Student: The target is the molybdopterin synthase catalytic subunit from Actinomycetota: MSAVKRAAVVDEPLDAASHSALVEGPGLGAVVTFCGVVRNHDQDRHVVRLDYEAHPTAETVLRRLVEDCLTRHPADAVAVSHRYGSLTVGDPAFVVAVSSAHRREAFDCAEAIVEVVKTELPMWKHQTFGDGTSEWVASA

The starting design is an 86-residue minibinder: MTEEEREVRSNSSPPEEFYQFAVKKLGIDDELFVRLVAKGRKLVGGGLVPYIPEKKDLIVFQNAETGKRYTFTTEELKEFIKRELQ

Computed backbone of the complex, before any changes:
């Protein structure tokens, strides 16, 4: 049975509690959940709108990144999603839930997944700022 | 102001323009190109603002936090890909 319960890149709203529930189980004393939400500013500029675009391979890449993280930082279960499409301030863009018997393993795996996704997941964001300017950034 | 300057668009290119650049100018699939961009993000420690100047075989990456720009010819990118990503 795979430790990866979910690895999805989707255009629908994300729910952190549902990800935590996917990784719960008897004997798993730790669940770590990270939720990346859209903020009202980026690099000291006021963000009005944020649109994510995912490369067609993004979900396949996500699963590979998560599996690689698990070989270095074993954990019992993992659920990961990244949202694309039009998001507003406060919307969850990225959710990671990791479970293990003890908290150290869950924290280490969750941190590794968050970091590698931020740098390697093929996502683009189109930010529109308060002054009417916009830009595309290769970043999750 | 020149006509070329008046036709200048946004500083950043949408993803589709980059994927077309990768296929047409670098001769690589866009999957390999996104790995190249990911390596660049690691090296600069941040997001990259890429753009392709019109009428040139160049790509410009701008660090989203510092504003520092890195300009590469297509030949420089092809050599890097052979050495580091194959």
């Amino acid at each position: 049975m795979s430790a990866v319960k979910r690895a999805a890149v989707v255009d629908e709203p994300l729910d952190a509690a549902s990800h935590s529930a996917l990784v719960e189980g008897p004997g798993l004393g730790a669940v770590v959940t990270f939720c990346g939400v859209v903020r009202n500013h980026d690099q000291d500029r006021h963000v009005v709108r944020l649109d994510y675009e995912a490369h067609p391979t993004a979900e396949t890449v996500l699963r590979r990144l998560v599996e690689d993280c698990l070989t270095r930082h074993p954990a019992d279960a993992v659920a990961v999603s990244h949202r694309y499409g039009s998001l507003t301030v406060g919307d969850p863009a990225f959710v990671v839930a990791v479970s293990s018997a003890h908290r150290r393993e869950a924290f280490d795996c969750a941190e590794a997944i968050v970091e590698v996704v931020k740098t390697e997941l093929p996502m683009w964001k189109h930010q529109t700022f308060g002054d009417g300017t916009s830009e595309w950034v290769a970043s999750a | 102001m020149t006509e070329e300057e008046r036709e200048v668009r946004s500083n950043s290119s949408p993803p589709e323009e980059f994927y077309q650049f990768a296929v047409k100018k670098l001769g690589i699939d866009d999957e390999l190109f996104v790995r190249l961009v990911a390596k660049g993000r690691k090296l600069v420690g941040g997001g990259l603002v890429p753009y392709i100047p019109e009428k040139k075989d160049l790509i410009v990456f701008q660090n989203a936090e510092t504003g520092k720009r890195y300009t590469f010819t297509t030949e420089e990118l092809k050599e890097f890909i052979k050495r580091e990503l194959q």

How does it sit on the target?

Tutor: Every structure and effect here is a prediction, and none rests on a binding measurement. The binder's Ser12, Pro14, Pro15, Phe18 and Pro50 gather around the target's Trp124 and Trp136. On binder helix 3, Asp30 and Val34 rest against target His55, Lys42 forms a salt bridge with target Glu120, and Arg41 hydrogen-bonds to the target backbone at Lys118, Thr119 and Leu121. Binder Leu48 pairs its backbone with that of target Ala138.

Student: What does the substitution I52Q do to the binder?

Tutor: Computed binding goes down sharply. Ile52 is a loop residue with no lasting target contact, and the variant has no reliable placement, so contacts don't explain the loss. Perhaps isoleucine supports the binder's own fold.

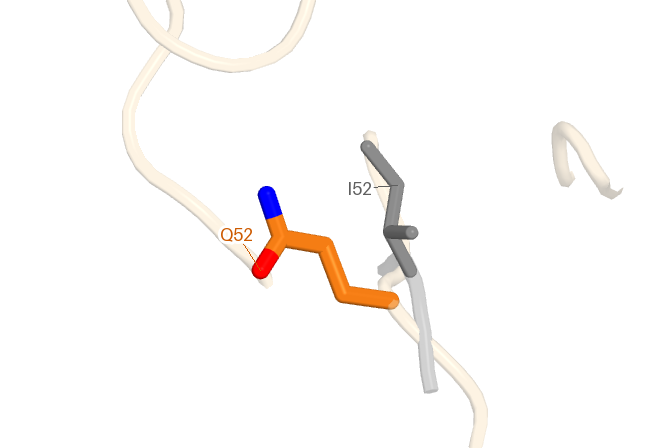
I52Q has no target residue near enough to draw; close-ups show the old side chain in gray, the new in orange and target residues in blue. Only one of the repeated predictions is pictured each time, with dashes for its possible hydrogen bonds; a bond that most other predictions lack is treated as absent in the text.

Student: And P15L?

Tutor: It is predicted to bind more weakly. Pro15, in helix 2, lies against target Trp124 and Trp136, whereas leucine leaves the binding mode uncertain. Proline's compact ring probably fits those aromatic faces better.

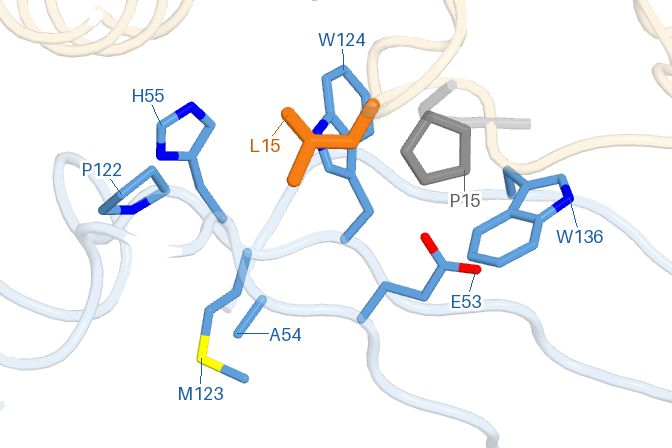
P15L is shown with target residues including His55, Trp124 and Trp136.

Student: What about R41Q?

Tutor: This is predicted to destabilize the complex greatly, and no clear arrangement emerges. Glutamine can donate hydrogen bonds, but it is shorter and neutral, and probably cannot span the target backbone from Lys118 to Leu121 as arginine does.

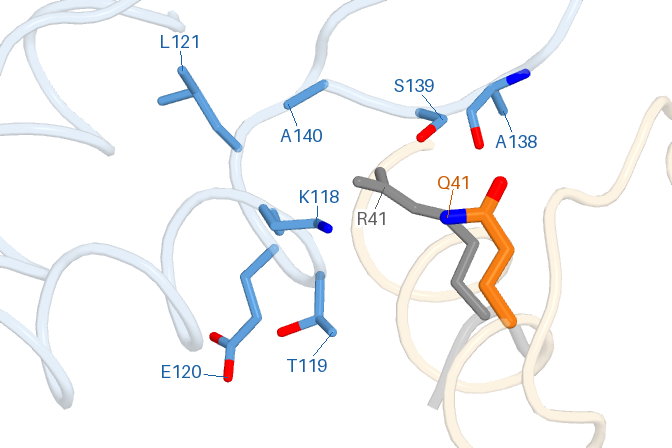
R41Q is overlaid on the parent's pose, beside target Lys118, Thr119, Leu121 and Ala138.

Student: How does E31Y fare?

Tutor: Computed binding drops steeply. Glu31, in helix 3, has no consistent contact with the target, and the variant cannot be placed with confidence, so the cause is unclear.

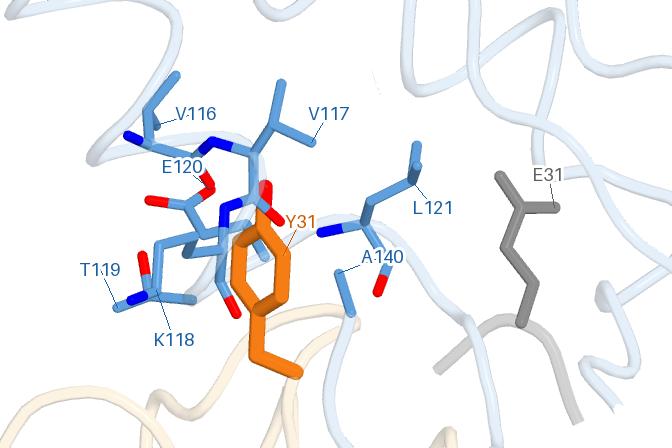
E31Y is overlaid on the parent's pose, with target Val116 through Leu121 and Ala140.

Student: What happens with D30L?

Tutor: It is predicted to destabilize the complex. Asp30 lies against target His55, while leucine gives no dependable pose. A small carboxylate may suit the polar histidine ring better than a hydrocarbon does.

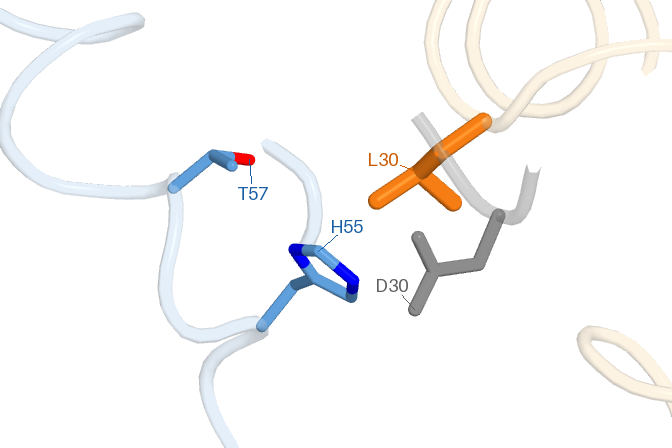
D30L appears beside target His55 and Thr57.

Student: And R41I?

Tutor: The variant is predicted to bind much more weakly, and its position is unresolved. Isoleucine's side chain cannot make arginine's hydrogen bonds to the target backbone, which is the likely cost.

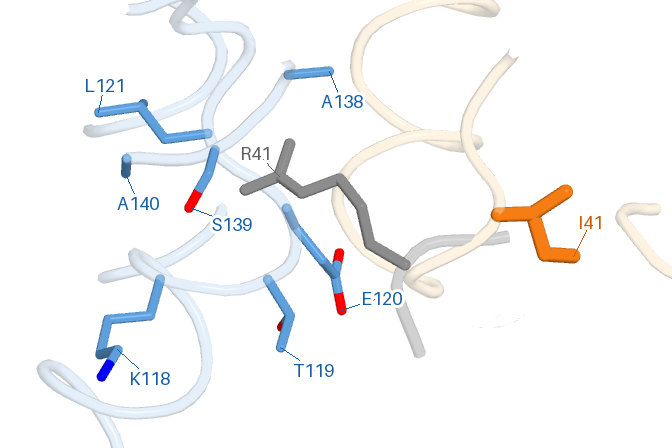
R41I is laid onto the parent's pose, near target Lys118, Thr119 and Leu121.

Student: What does L48I do?

Tutor: Computed binding is essentially unchanged, so the starting design remains the parent. Both residues make the same hydrogen bond from strand 1 to target Ala138, and binder Pro15 gains a contact with target Glu53. Because that bond joins two backbones, it plausibly tolerates a similar side chain.

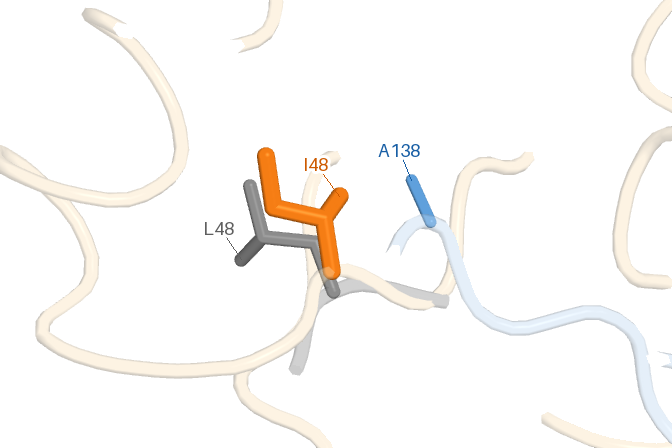
L48I is shown next to target Ala138.

Student: How about D30Y?

Tutor: It is predicted to destabilize the complex severely. Aspartate's contact with target His55 gives way to an uncertain pose. Together with leucine, this suggests that larger, uncharged side chains fit poorly here.

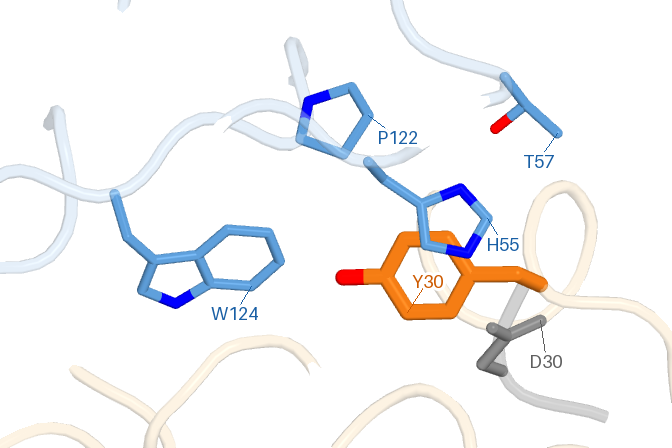
D30Y appears with target His55, Thr57, Pro122 and Trp124.

Student: And S13T?

Tutor: Computed binding goes up substantially, and this variant becomes the parent. Serine and threonine at this loop position both only graze target Trp124 and Trp136, so direct contacts don't account for the gain. Elsewhere, binder Val37 now meets target Trp124. Threonine's branched side chain may steady the loop and adjust how the binder sits.

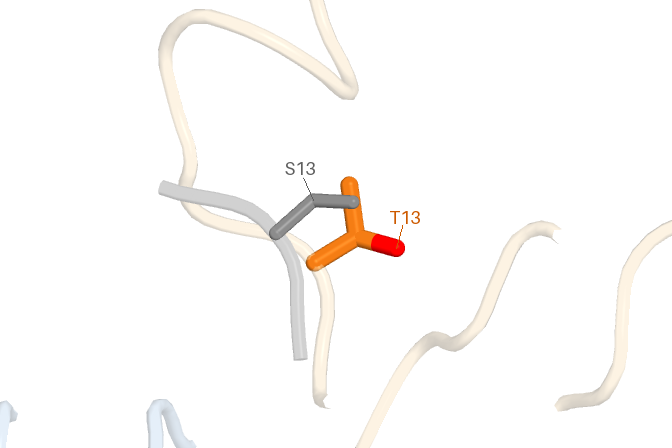
S13T is shown with no target residue close enough to draw.

Student: What does R41T do to this parent?

Tutor: It is predicted to bind far more weakly. In the parent, Arg41 hydrogen-bonds to the backbone of target Thr119 and Leu121 and lies against Thr119, Glu120 and Ala138. Threonine yields no trustworthy placement, and its hydroxyl probably lacks the reach.

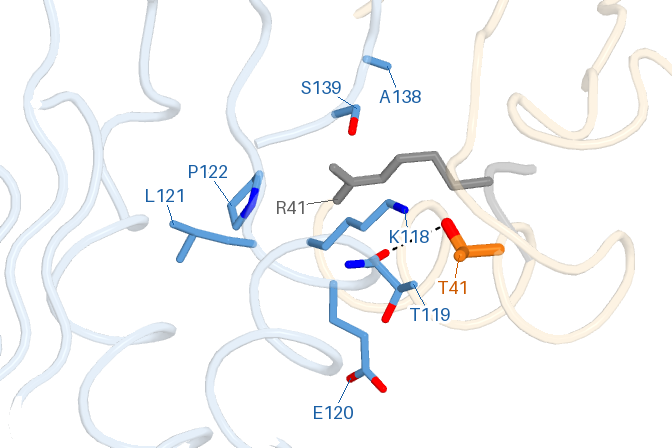
R41T appears among target residues including Thr119, Glu120, Leu121 and Ala138.

Student: And R41L?

Tutor: Computed binding falls a long way, with no settled pose. Leucine offers hydrocarbon like arginine's stem, but that apparently cannot replace the polar tip that bonds to the target backbone.

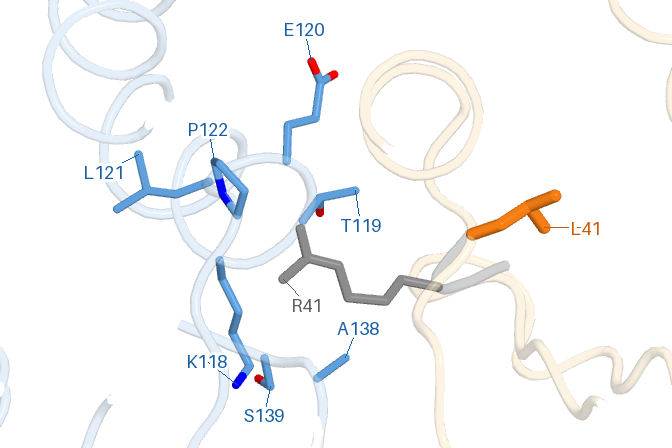
R41L is superimposed on the parent's pose, near target Thr119, Glu120 and Leu121.

Student: What about P15D?

Tutor: This is predicted to destabilize the complex strongly. Proline's packing against target Trp124 and Trp136 has no clear counterpart in the variant, whose placement is doubtful. Burying a charge against aromatic rings is costly, which may be why aspartate does worse against its parent than leucine does.

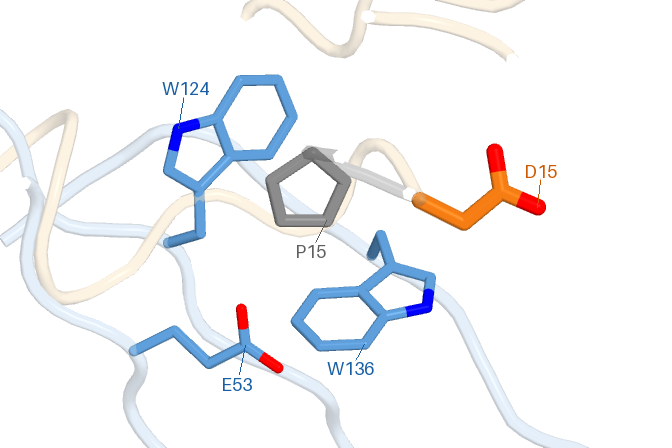
P15D is laid onto the parent's pose, with target Glu53, Trp124 and Trp136.

Student: How does A38S fare?

Tutor: Computed binding goes down. In this parent, Ala38 of helix 3 just brushes target Thr119, and serine lightly touches both Thr119 and Glu120. Further away, binder Phe18 and Pro50 lose contact with target Trp124, while binder Phe33 gains it. The hydroxyl may shift the helix enough to disturb packing around that tryptophan.

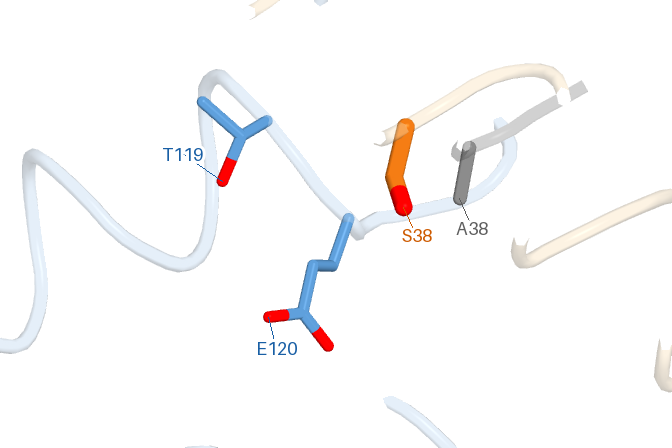
A38S is shown beside target Thr119 and Glu120.

Student: What happens with R41Y?

Tutor: Much weaker binding is predicted, and the variant has no well-defined position. Tyrosine is long, but its rigid ring and hydroxyl seem unable to reproduce arginine's bonds to target Thr119 and Leu121.

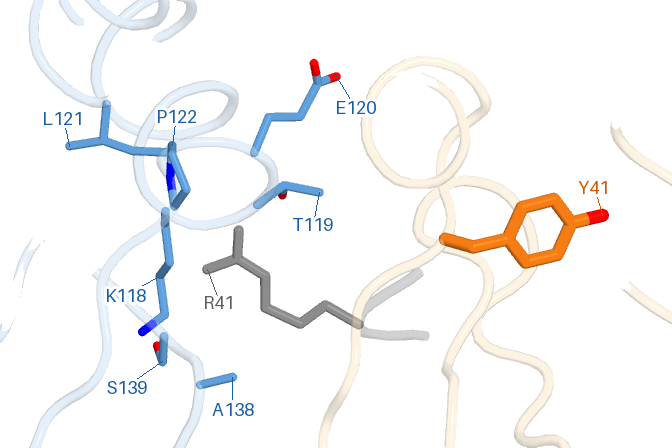
R41Y is overlaid on the parent's pose, near target Thr119, Leu121 and Ala138.

Student: And R41V?

Tutor: Computed binding goes down heavily, leaving the arrangement uncertain. Valine is short and nonpolar, so it presumably forfeits both arginine's reach and its hydrogen bonds.

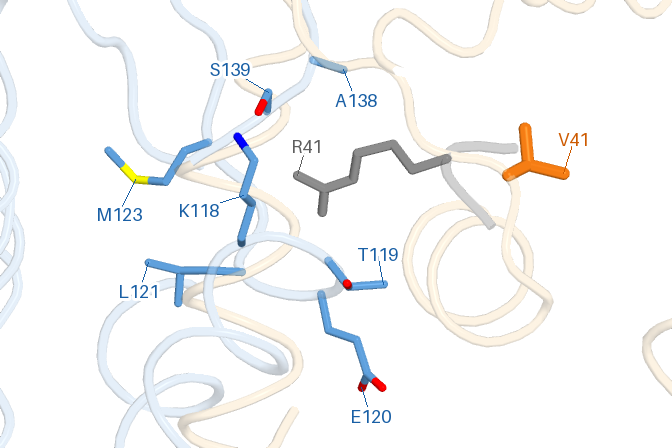
R41V is placed on the parent's pose, beside target Thr119, Glu120 and Leu121.

Student: What does F18L do?

Tutor: The variant is predicted to bind much more tightly and becomes the parent. Leucine, in helix 2, keeps phenylalanine's contact with target Trp124. Neighbouring binder Tyr19 now lies against target His55 and Trp124 and hydrogen-bonds to the latter. Binder Pro50 and Ala64 lose their contacts with target Trp124 and Val137, respectively. The smaller side chain may let the helix settle so that Tyr19 can engage.

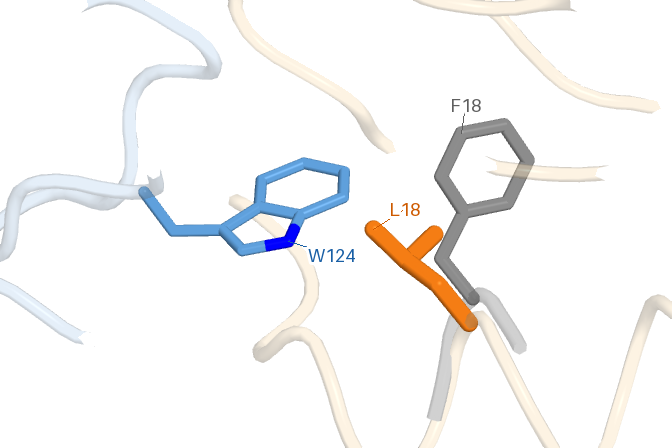
F18L appears next to target Trp124.

Student: Which design comes out best overall?

Tutor: The one carrying S13T and F18L: MTEEEREVRSNSTPPEELYQFAVKKLGIDDELFVRLVAKGRKLVGGGLVPYIPEKKDLIVFQNAETGKRYTFTTEELKEFIKRELQ

It is predicted to bind far more tightly than the starting design, and its interface is modelled with confidence.

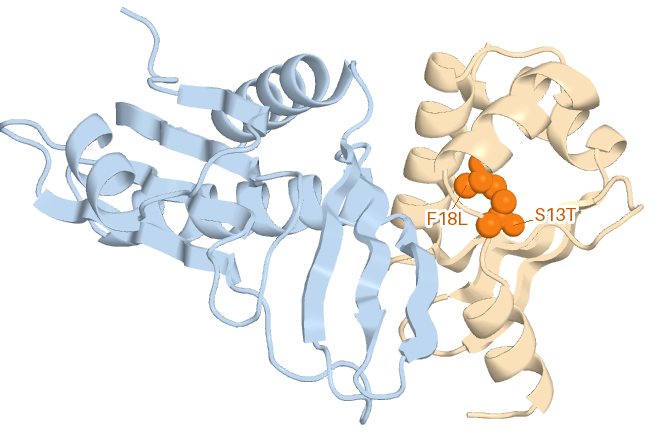
The whole final complex is shown with the target in pale blue, the binder in pale orange and the side chains that differ from the start as orange spheres.

Student: So what does this target want from a binder?

Tutor: The predictions favor arginine at binder position 41, hydrogen-bonding to the target backbone at Lys118, Thr119, Leu121 and Ala138. They also favor snug, mostly nonpolar cover for target Trp124 and Trp136, supplied by binder Pro14, Pro15, Leu18, Tyr19, Phe33 and Val37. Leucine is preferred to phenylalanine at 18, and threonine to serine at 13. Binder Asp30 suits target His55, while position 48 keeps its backbone bond with either leucine or isoleucine. Salt bridges from binder Arg9 and Lys42 to target Glu135 and Glu120 also appear, though no variant tests them.

The predictions argue against replacing the binder's Arg41, putting leucine or aspartate at 15, large uncharged residues at 30, or serine at 38. They also disfavor I52Q and E31Y, so a residue without a steady target contact is not necessarily free to change.